# Substitutions in a minibinder against a Uma2 family endonuclease

The target was a Uma2 family endonuclease from a Chloroflexaceae bacterium.

Target sequence: MAALTEHDLDQLIYDRSVRLLMLRGGRTLWEAAPSPLHQMVIDEIRTSIRPTAQRSDASGCGCYHLSDVYIRLPDESLVRPDIAIFGEQPPRQRQALTLVPAAIIEIISPHYETKDLEELPPVYLANGIADILVIDADQRQATHFRSSGTTRFPIPATIDFECGCCCTVHG

Starting minibinder: MKVTNDDFTQITKIMMAILKEEPGISEEELFEKAYAEYQRQNGGKSEITKRVFRIIFKMILFAIRLL

Predicted structure:
């Protein structure tokens, strides 16, 4: 959990670098925009997203993915996951997406571990997202949340998602 | 002075309650009512200045408009 000083707010406004998430009941969380290192990890993971080897569909990946976009979930929560994977192409629009991701990947940054491991995964699962992957690059661990259960394993790893996509995490 | 998720949550709940009662309220009227209610709820002793409150208010309003 992080606290913002007045100096931090002045700097973040100047940089336009603060984002809010809104969960049910008005619970509101802030987060800073990703650091360059955080963005490099996101980029590396996104480059690896592809259909799993078991898929018979060779026409192209229904594995669309976006980073750092607002999504309005069915329960009216407003979230901004590091990576969202979609089974179909998201619409070209300026508003927050309402298309429910097939999978979400969060990369832990300092001060936000509770959000990424405790608060958000249950929200995502309750909204019909089948796979939530949380990456802790410092501990070199991944946690994979599904409605059937949660697993934890070391990285690097390749992770298969229910939607028929996979990704590779090096850390 | 430090601003936390609890501060953001308190202000969000205040703003949403006002918007529910007065959906056509102007932004400036919403701000003044939200700030007054925020001060009332904290007994006027919050370290958050009116300037900082306006910053937080605008961030929350932007997020509300995405709902």
């Amino acid at each position: 959990m992080a606290a913002l000083t007045e100096h931090d707010l002045d700097q973040l406004i100047y940089d336009r670098s603060v984002r809010l998430l809104m969960l049910r009941g008005g619970r509101t969380l802030w987060e800073a925009a990703p650091s360059p290192l955080h963005q490099m990890v996101i980029d590396e993971i996104r480059t690896s997203i592809r259909p799993t080897a078991q898929r018979s569909d060779a026409s192209g990946c229904g594995c669309y993915h976006l980073s750092d976009v607002y999504i309005r979930l069915p329960d009216e929560s407003l979230v901004r996951p590091d990576i969202a994977i979609f089974g179909e192409q998201p619409p070209r629009q300026r508003q927050a997406l309402t298309l429910v991701p097939a999978a979400i990947i969060e990369i832990i940054s300092p001060h936000y571990e509770t959000k990424d491991l405790e608060e958000l995964p249950p929200v995502y699962l309750a909204n019909g997202i089948a796979d939530i992957l949380v990456i802790d690059a410092d501990q070199r661990q991944a946690t994979h949340f599904r409605s059937s259960g949660t697993t934890r394993f070391p990285i690097p790893a390749t992770i298969d998602f229910e939607c028929g996509c996979c990704c590779t995490v090096h850390g | 002075m430090k601003v936390t998720n609890d501060d953001f949550t308190q202000i969000t709940k205040i703003m949403m309650a006002i918007l529910k009662e007065e959906p056509g309220i102007s932004e400036e009227e919403l701000f003044e009512k939200a700030y007054a209610e925020y001060q009332r709820q904290n007994g006027g002793k919050s370290e958050i200045t009116k300037r900082v409150f306006r910053i937080i208010f605008k961030m929350i309003l932007f997020a509300i408009r995405l709902l």

Nothing was tested at the bench; all structures and effects on binding were predicted computationally.

## V3Y and N5W

The starting binder was the first template. Its strand residue Val3 formed a backbone hydrogen bond with target Leu4 and touched Leu9, while Asn5, in helix 1, contacted target Leu29 and hydrogen-bonded to the Trp30 backbone. The design was a poorer predicted binder and could not be placed reliably. Either aromatic ring may have crowded these backbone contacts.

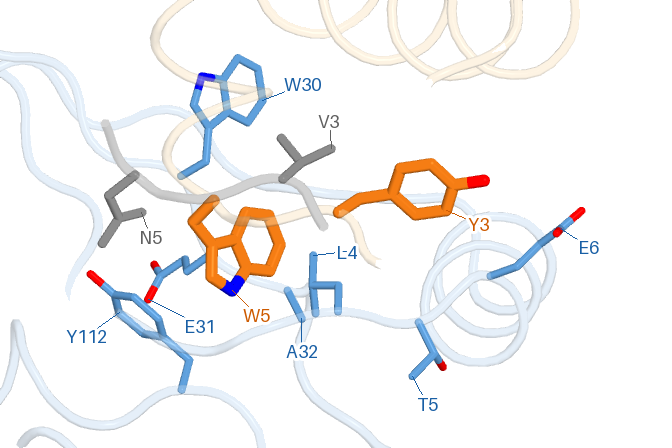
V3Y and N5W near target Leu4 and Trp30, with old side chains gray, new ones orange and target residues blue. Here and below, any dashes link polar atoms that lie close in one sampled model; the description keeps to bonds found in a majority of the models.

## A63T and L67K

Ala63, in binder helix 3, rested on target Leu20 and Met22, and the terminal Leu67 hydrogen-bonded through its backbone to target Arg72. This design was much more likely to bind, by the model, and became the template. Thr63 kept the alanine's partners, perhaps filling the space better, while Lys67 touched target Gln95 and paired backbones with Ala96. Binder Leu66 took over the Arg72 bond, and binder Asp6 gained a salt bridge to target Arg27. The better-anchored tail may have helped, though neither substitution was tested alone.

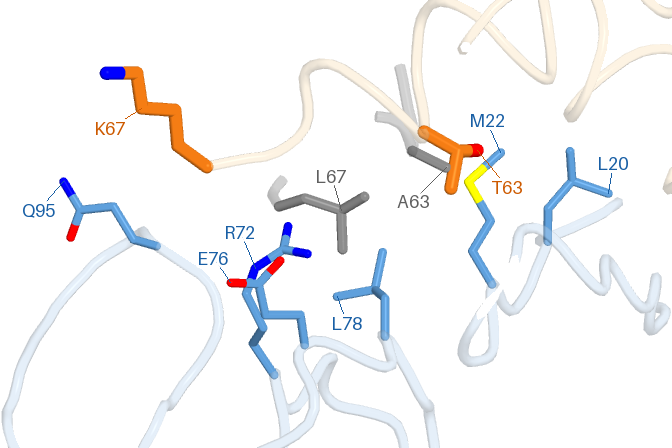
A63T and L67K with target Leu20, Met22, Arg72 and Gln95.

## F8G and L66I

Phe8, in binder helix 1, lay against target Leu4, Leu20, Thr28 and Trp30. Leu66 contacted target Tyr70, Leu78 and Arg72. The pair was computed to be highly unfavorable. Ile66 preserved its contacts, but Gly8 only grazed Thr28 and Trp30, and the Asp6 salt bridge was lost. Removing the ring probably left a hydrophobic cavity that new contacts from binder Val3 and Thr4 to Trp30 could not offset.

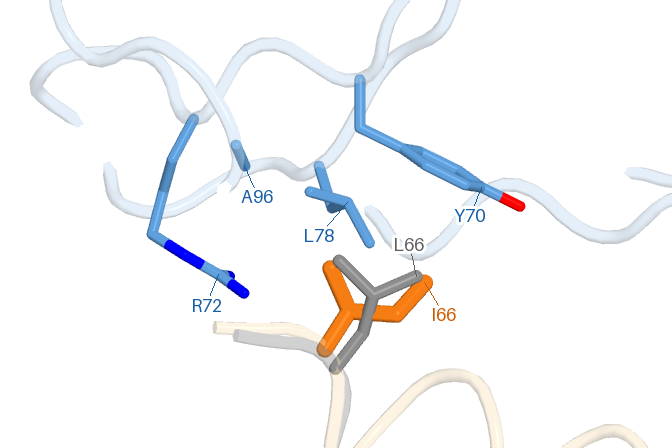
L66I with target Tyr70, Arg72, Leu78 and Ala96.

## K13R and I55L

Lys13, in binder helix 1, brushed target Gly25 and Gly26, and Ile55, in helix 3, sat against target Ile13. The result was expected to be a stronger binder and replaced the template. Leu55 still met Ile13, while Arg13 hydrogen-bonded to the Gly25 backbone. Arginine's reach and hydrogen-bond donors suit an exposed backbone, which plausibly contributed.

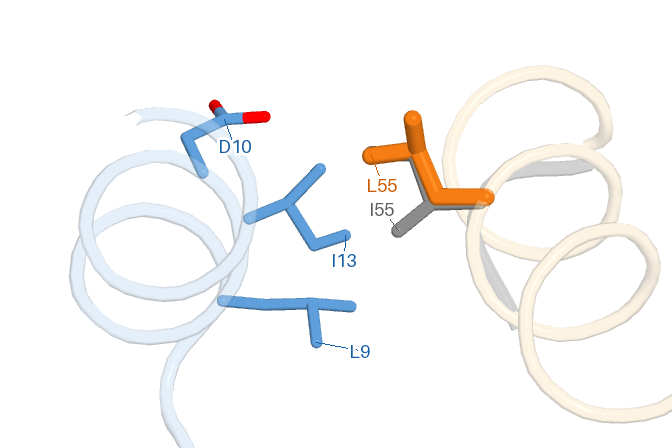
I55L beside target Leu9, Asp10 and Ile13.

## R13Y and I64Q

These substitutions replaced binder Arg13, bonded to target Gly25, and Ile64, which touched target Met22 from helix 3. Binding became far less likely, by the model, and no dependable pose emerged. Tyrosine may have been unable to reproduce the backbone bond, and glutamine put a polar group at a hydrophobic contact.

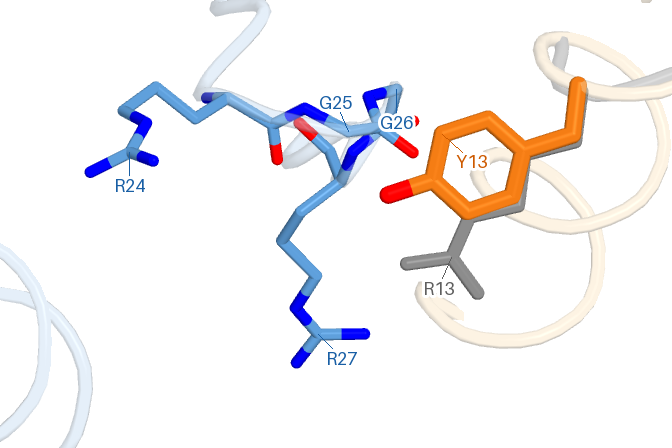
R13Y laid onto the template's pose, near target Gly25 and Gly26.

## V3R and M16A

Binder Val3 paired with the target Leu4 backbone, and Met16, in helix 1, covered target Gly26. The design was a much poorer predicted binder, with an uncertain position on the target. Arginine may have suited the strand's nonpolar surroundings badly, or alanine may have been too short to reach Gly26.

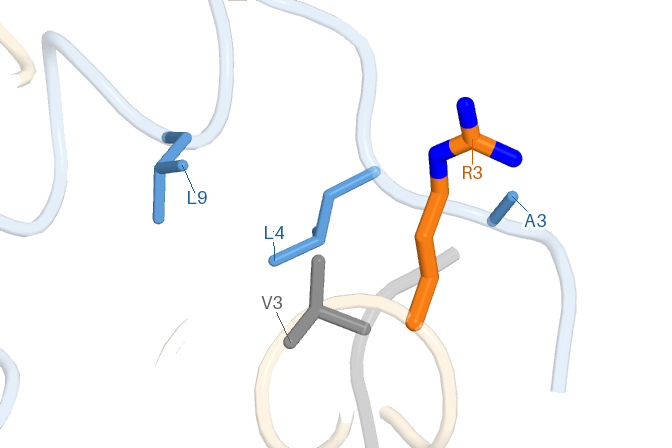
V3R with target Ala3, Leu4 and Leu9.

## N5D and F8L

Binder Asn5 contacted target Leu29 and Trp30, and Phe8 spanned target Leu4, Leu20, Thr28 and Trp30. The combination was computed to be unfavorable. Asp5 kept the asparagine's contacts but brought a negative charge near target Asp116, while Leu8 no longer reached Leu4 or Leu20. Repulsion and looser packing could each have contributed.

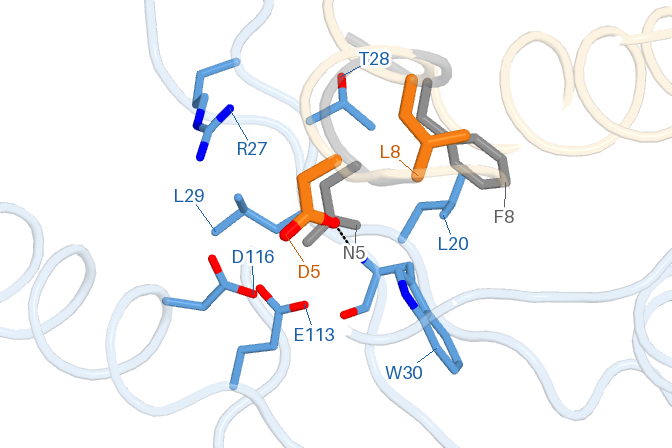
N5D and F8L with target Leu20, Thr28, Trp30 and Asp116.

## V52Y and I64T

In binder helix 3, Val52 touched target Glu6 and Ile64 touched target Met22. A much weaker binder was expected, and the complex was not modelled with confidence. Tyrosine may have been too bulky against the target helix, while threonine offered Met22 less nonpolar surface.

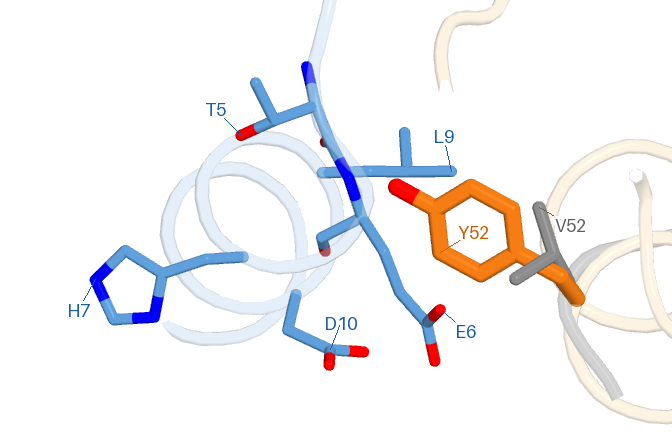
V52Y laid onto the template's pose, near target Glu6, Leu9 and Asp10.

## T4S and T12V

Thr4, in the binder strand, touched target Ala3. Thr12, in helix 1, lay on target Met22 and Gly26 and hydrogen-bonded to Thr28. By the model, this design was far less likely to bind, and it had no reliable pose. Valine resembles threonine in shape but lacks the hydroxyl, so loss of the Thr28 bond was a plausible cause, although Ser4 could have contributed.

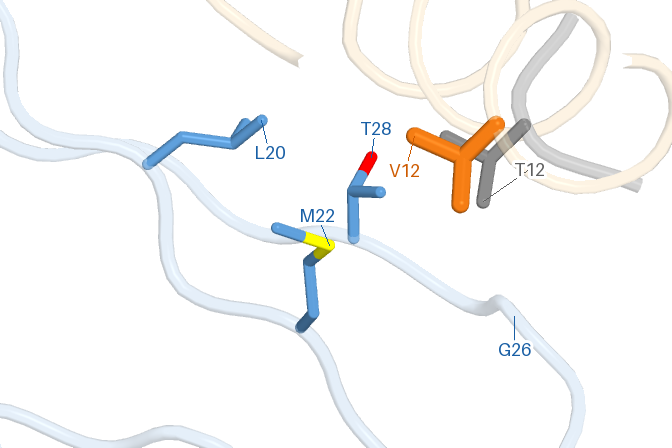
T12V with target Met22, Gly26 and Thr28.

## K2I and R13A

Lys2, in the binder strand, contacted target Ala3, and Arg13 bonded to target Gly25. These substitutions were computed to be strongly unfavorable. Ile2 retained its contact and binder Met1 gained a backbone bond with target Glu6, but Ala13 had no stable partner. The missing Gly25 bond seemed the likelier explanation.

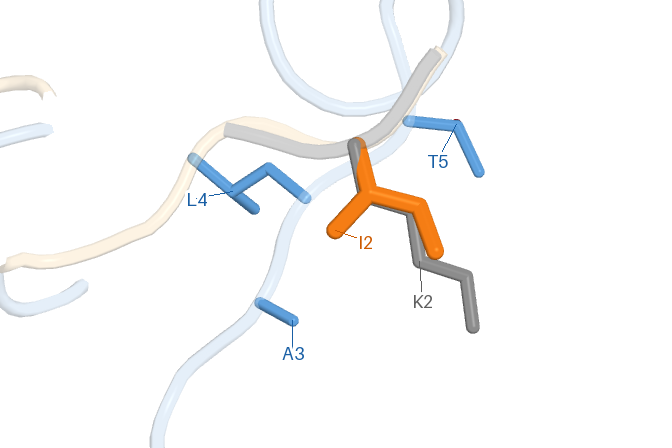
K2I beside target Ala3, Leu4 and Thr5.

## M59L and L66F

Met59, in binder helix 3, lay against target Ile13, Val18 and Leu20. Leu66 touched target Tyr70 and Leu78, with its backbone bonded to Arg72. The design was a better predicted binder and was adopted as the template. All these contacts persisted, and Phe66 also reached target Ala96. The ring may have covered this patch more fully, and the less flexible Leu59 may also have helped.

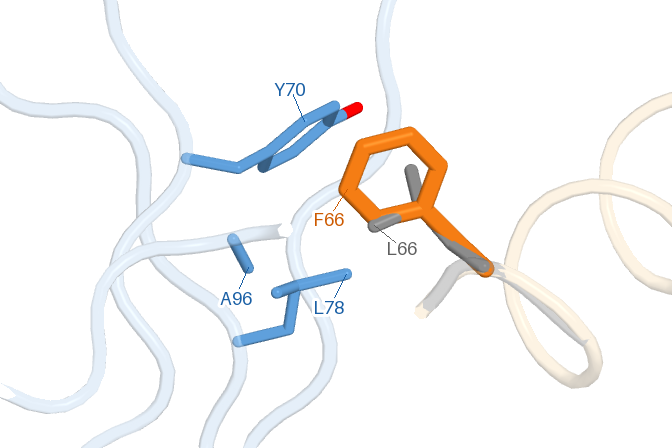
L66F with target Tyr70, Leu78 and Ala96.

## T4Y and F8L

Binder Thr4 touched target Ala3, and Phe8 occupied the site around target Leu4, Leu20, Thr28 and Trp30. This variant was expected to be a much weaker binder. Tyr4 added a contact with target Met1, but Leu8 again fell short of Leu4 and Leu20, suggesting an underfilled site.

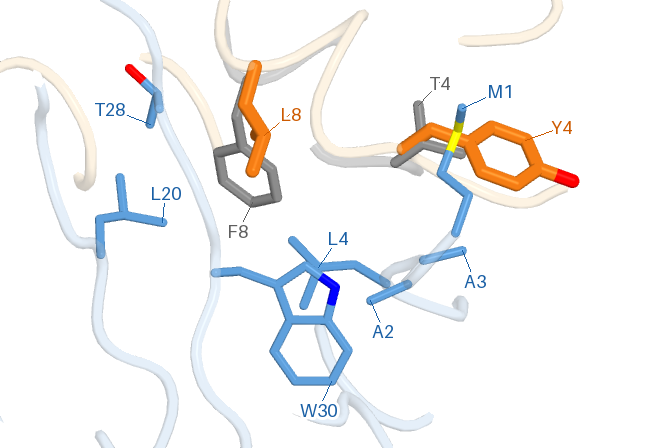
T4Y and F8L with target Met1, Ala3, Leu4, Leu20 and Trp30.

## I60V and T63E

Ile60 and Thr63, in binder helix 3, both rested on target Leu20 and Met22. The model rated binding far less likely and gave no trustworthy pose. Glutamate probably placed a charge against nonpolar side chains, while valine would have reduced their cover.

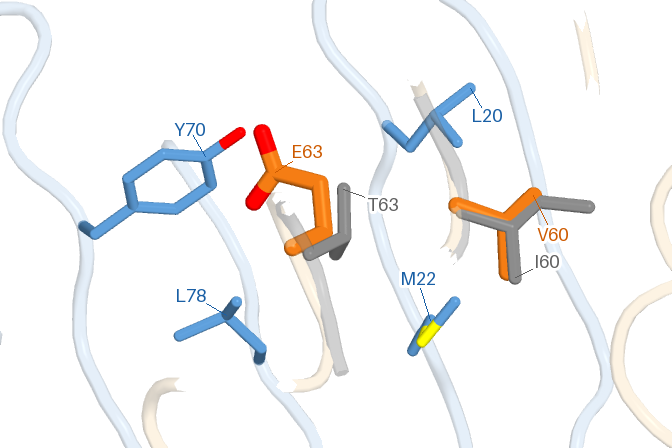
I60V and T63E laid onto the template's pose, near target Leu20 and Met22.

## F8L and L59A

Binder Phe8 and Leu59 shared target Leu20, with Phe8 also reaching Leu4, Thr28 and Trp30, and Leu59 reaching Ile13 and Val18. A much poorer predicted binder resulted. Leu8 kept only Thr28 and Trp30, and Ala59 made just a glancing contact with Leu20. Shrinking both residues probably hollowed out the interface core.

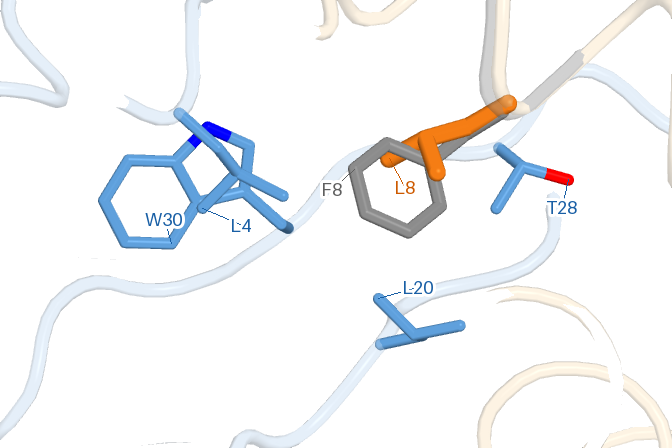
F8L with target Leu4, Leu20, Thr28 and Trp30.

## I60L and F66Y

Binder Ile60 contacted target Leu20 and Met22, and Phe66 contacted target Tyr70, Arg72, Leu78 and Ala96. The pair was computed to be roughly neutral, and the template was retained. Both new residues kept the same partners, consistent with their similar size and character. Elsewhere, binder Leu55 gained target Leu9, while Leu59 lost Leu20.

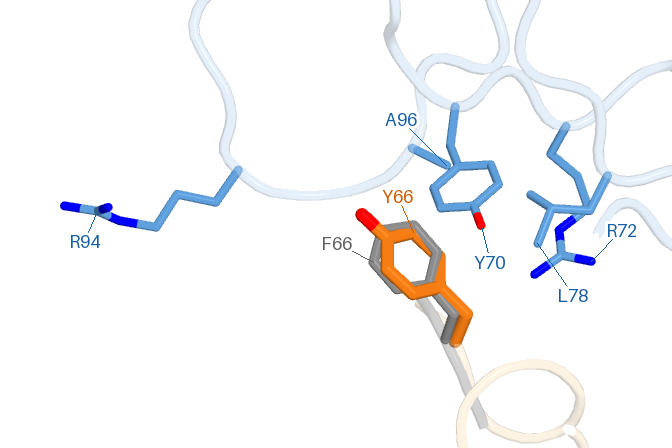
F66Y with target Tyr70, Arg72, Leu78 and Ala96.

## T9Q and F66D

Thr9, in binder helix 1, hydrogen-bonded to target Arg27 and the Thr28 backbone, and Phe66 covered target Tyr70, Leu78 and Ala96. The design was expected to be a far weaker binder, and its placement was uncertain. Glutamine may have been too long for those bonds, and aspartate substituted a charge for a hydrophobic ring.

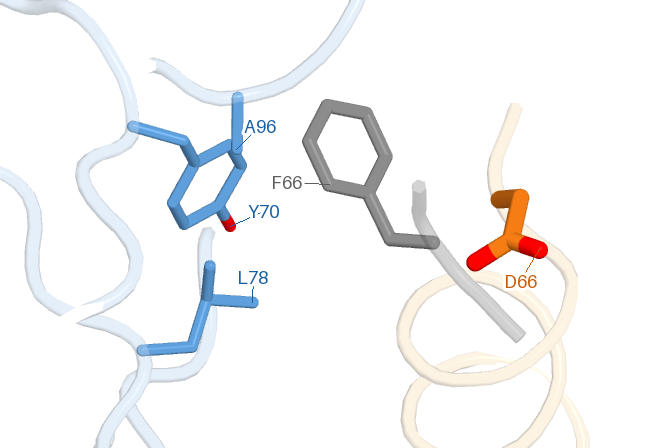
F66D laid onto the template's pose, near target Tyr70, Leu78 and Ala96.

## Final design and target preferences

The best design carried K13R, I55L, M59L, A63T, L66F and L67K. It was a much better predicted binder than the start, with a confidently modelled interface.

Final sequence: MKVTNDDFTQITRIMMAILKEEPGISEEELFEKAYAEYQRQNGGKSEITKRVFRLIFKLILFTIRFK

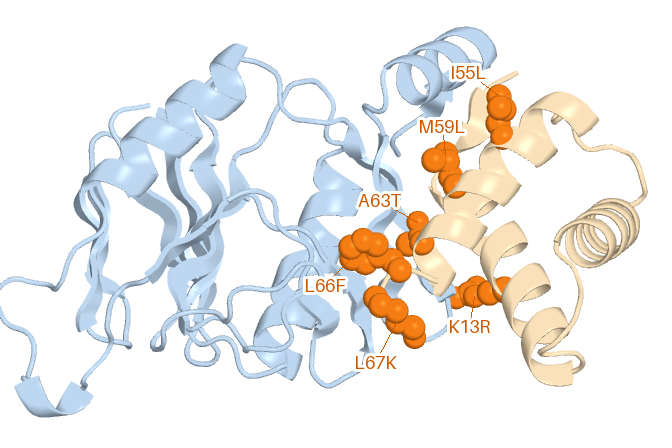
The final complex, with the target pale blue, the binder pale orange and substituted side chains as orange spheres.

Because substitutions came in pairs, preferences at single positions were inferred. The predictions favored a well-filled hydrophobic core, with binder Phe8 against target Leu4, Leu20 and Trp30, and large aliphatic residues at 55, 59, 60 and 64 over target Ile13, Val18, Leu20 and Met22. They also favored a small uncharged residue such as threonine at binder position 63, and an aromatic ring at 66 against target Tyr70, Leu78 and Ala96, followed by Lys67.

Along the target's Gly25 to Trp30 segment, the favored binder residues were hydrogen-bonding ones: Asn5, Thr9, Thr12 and Arg13, with Asp6 opposite target Arg27. The predictions argued against smaller side chains at binder positions 8 and 59, bulky ones at 3, 5 and 52, polar ones at 64, and negative charge at 5, 63 or 66.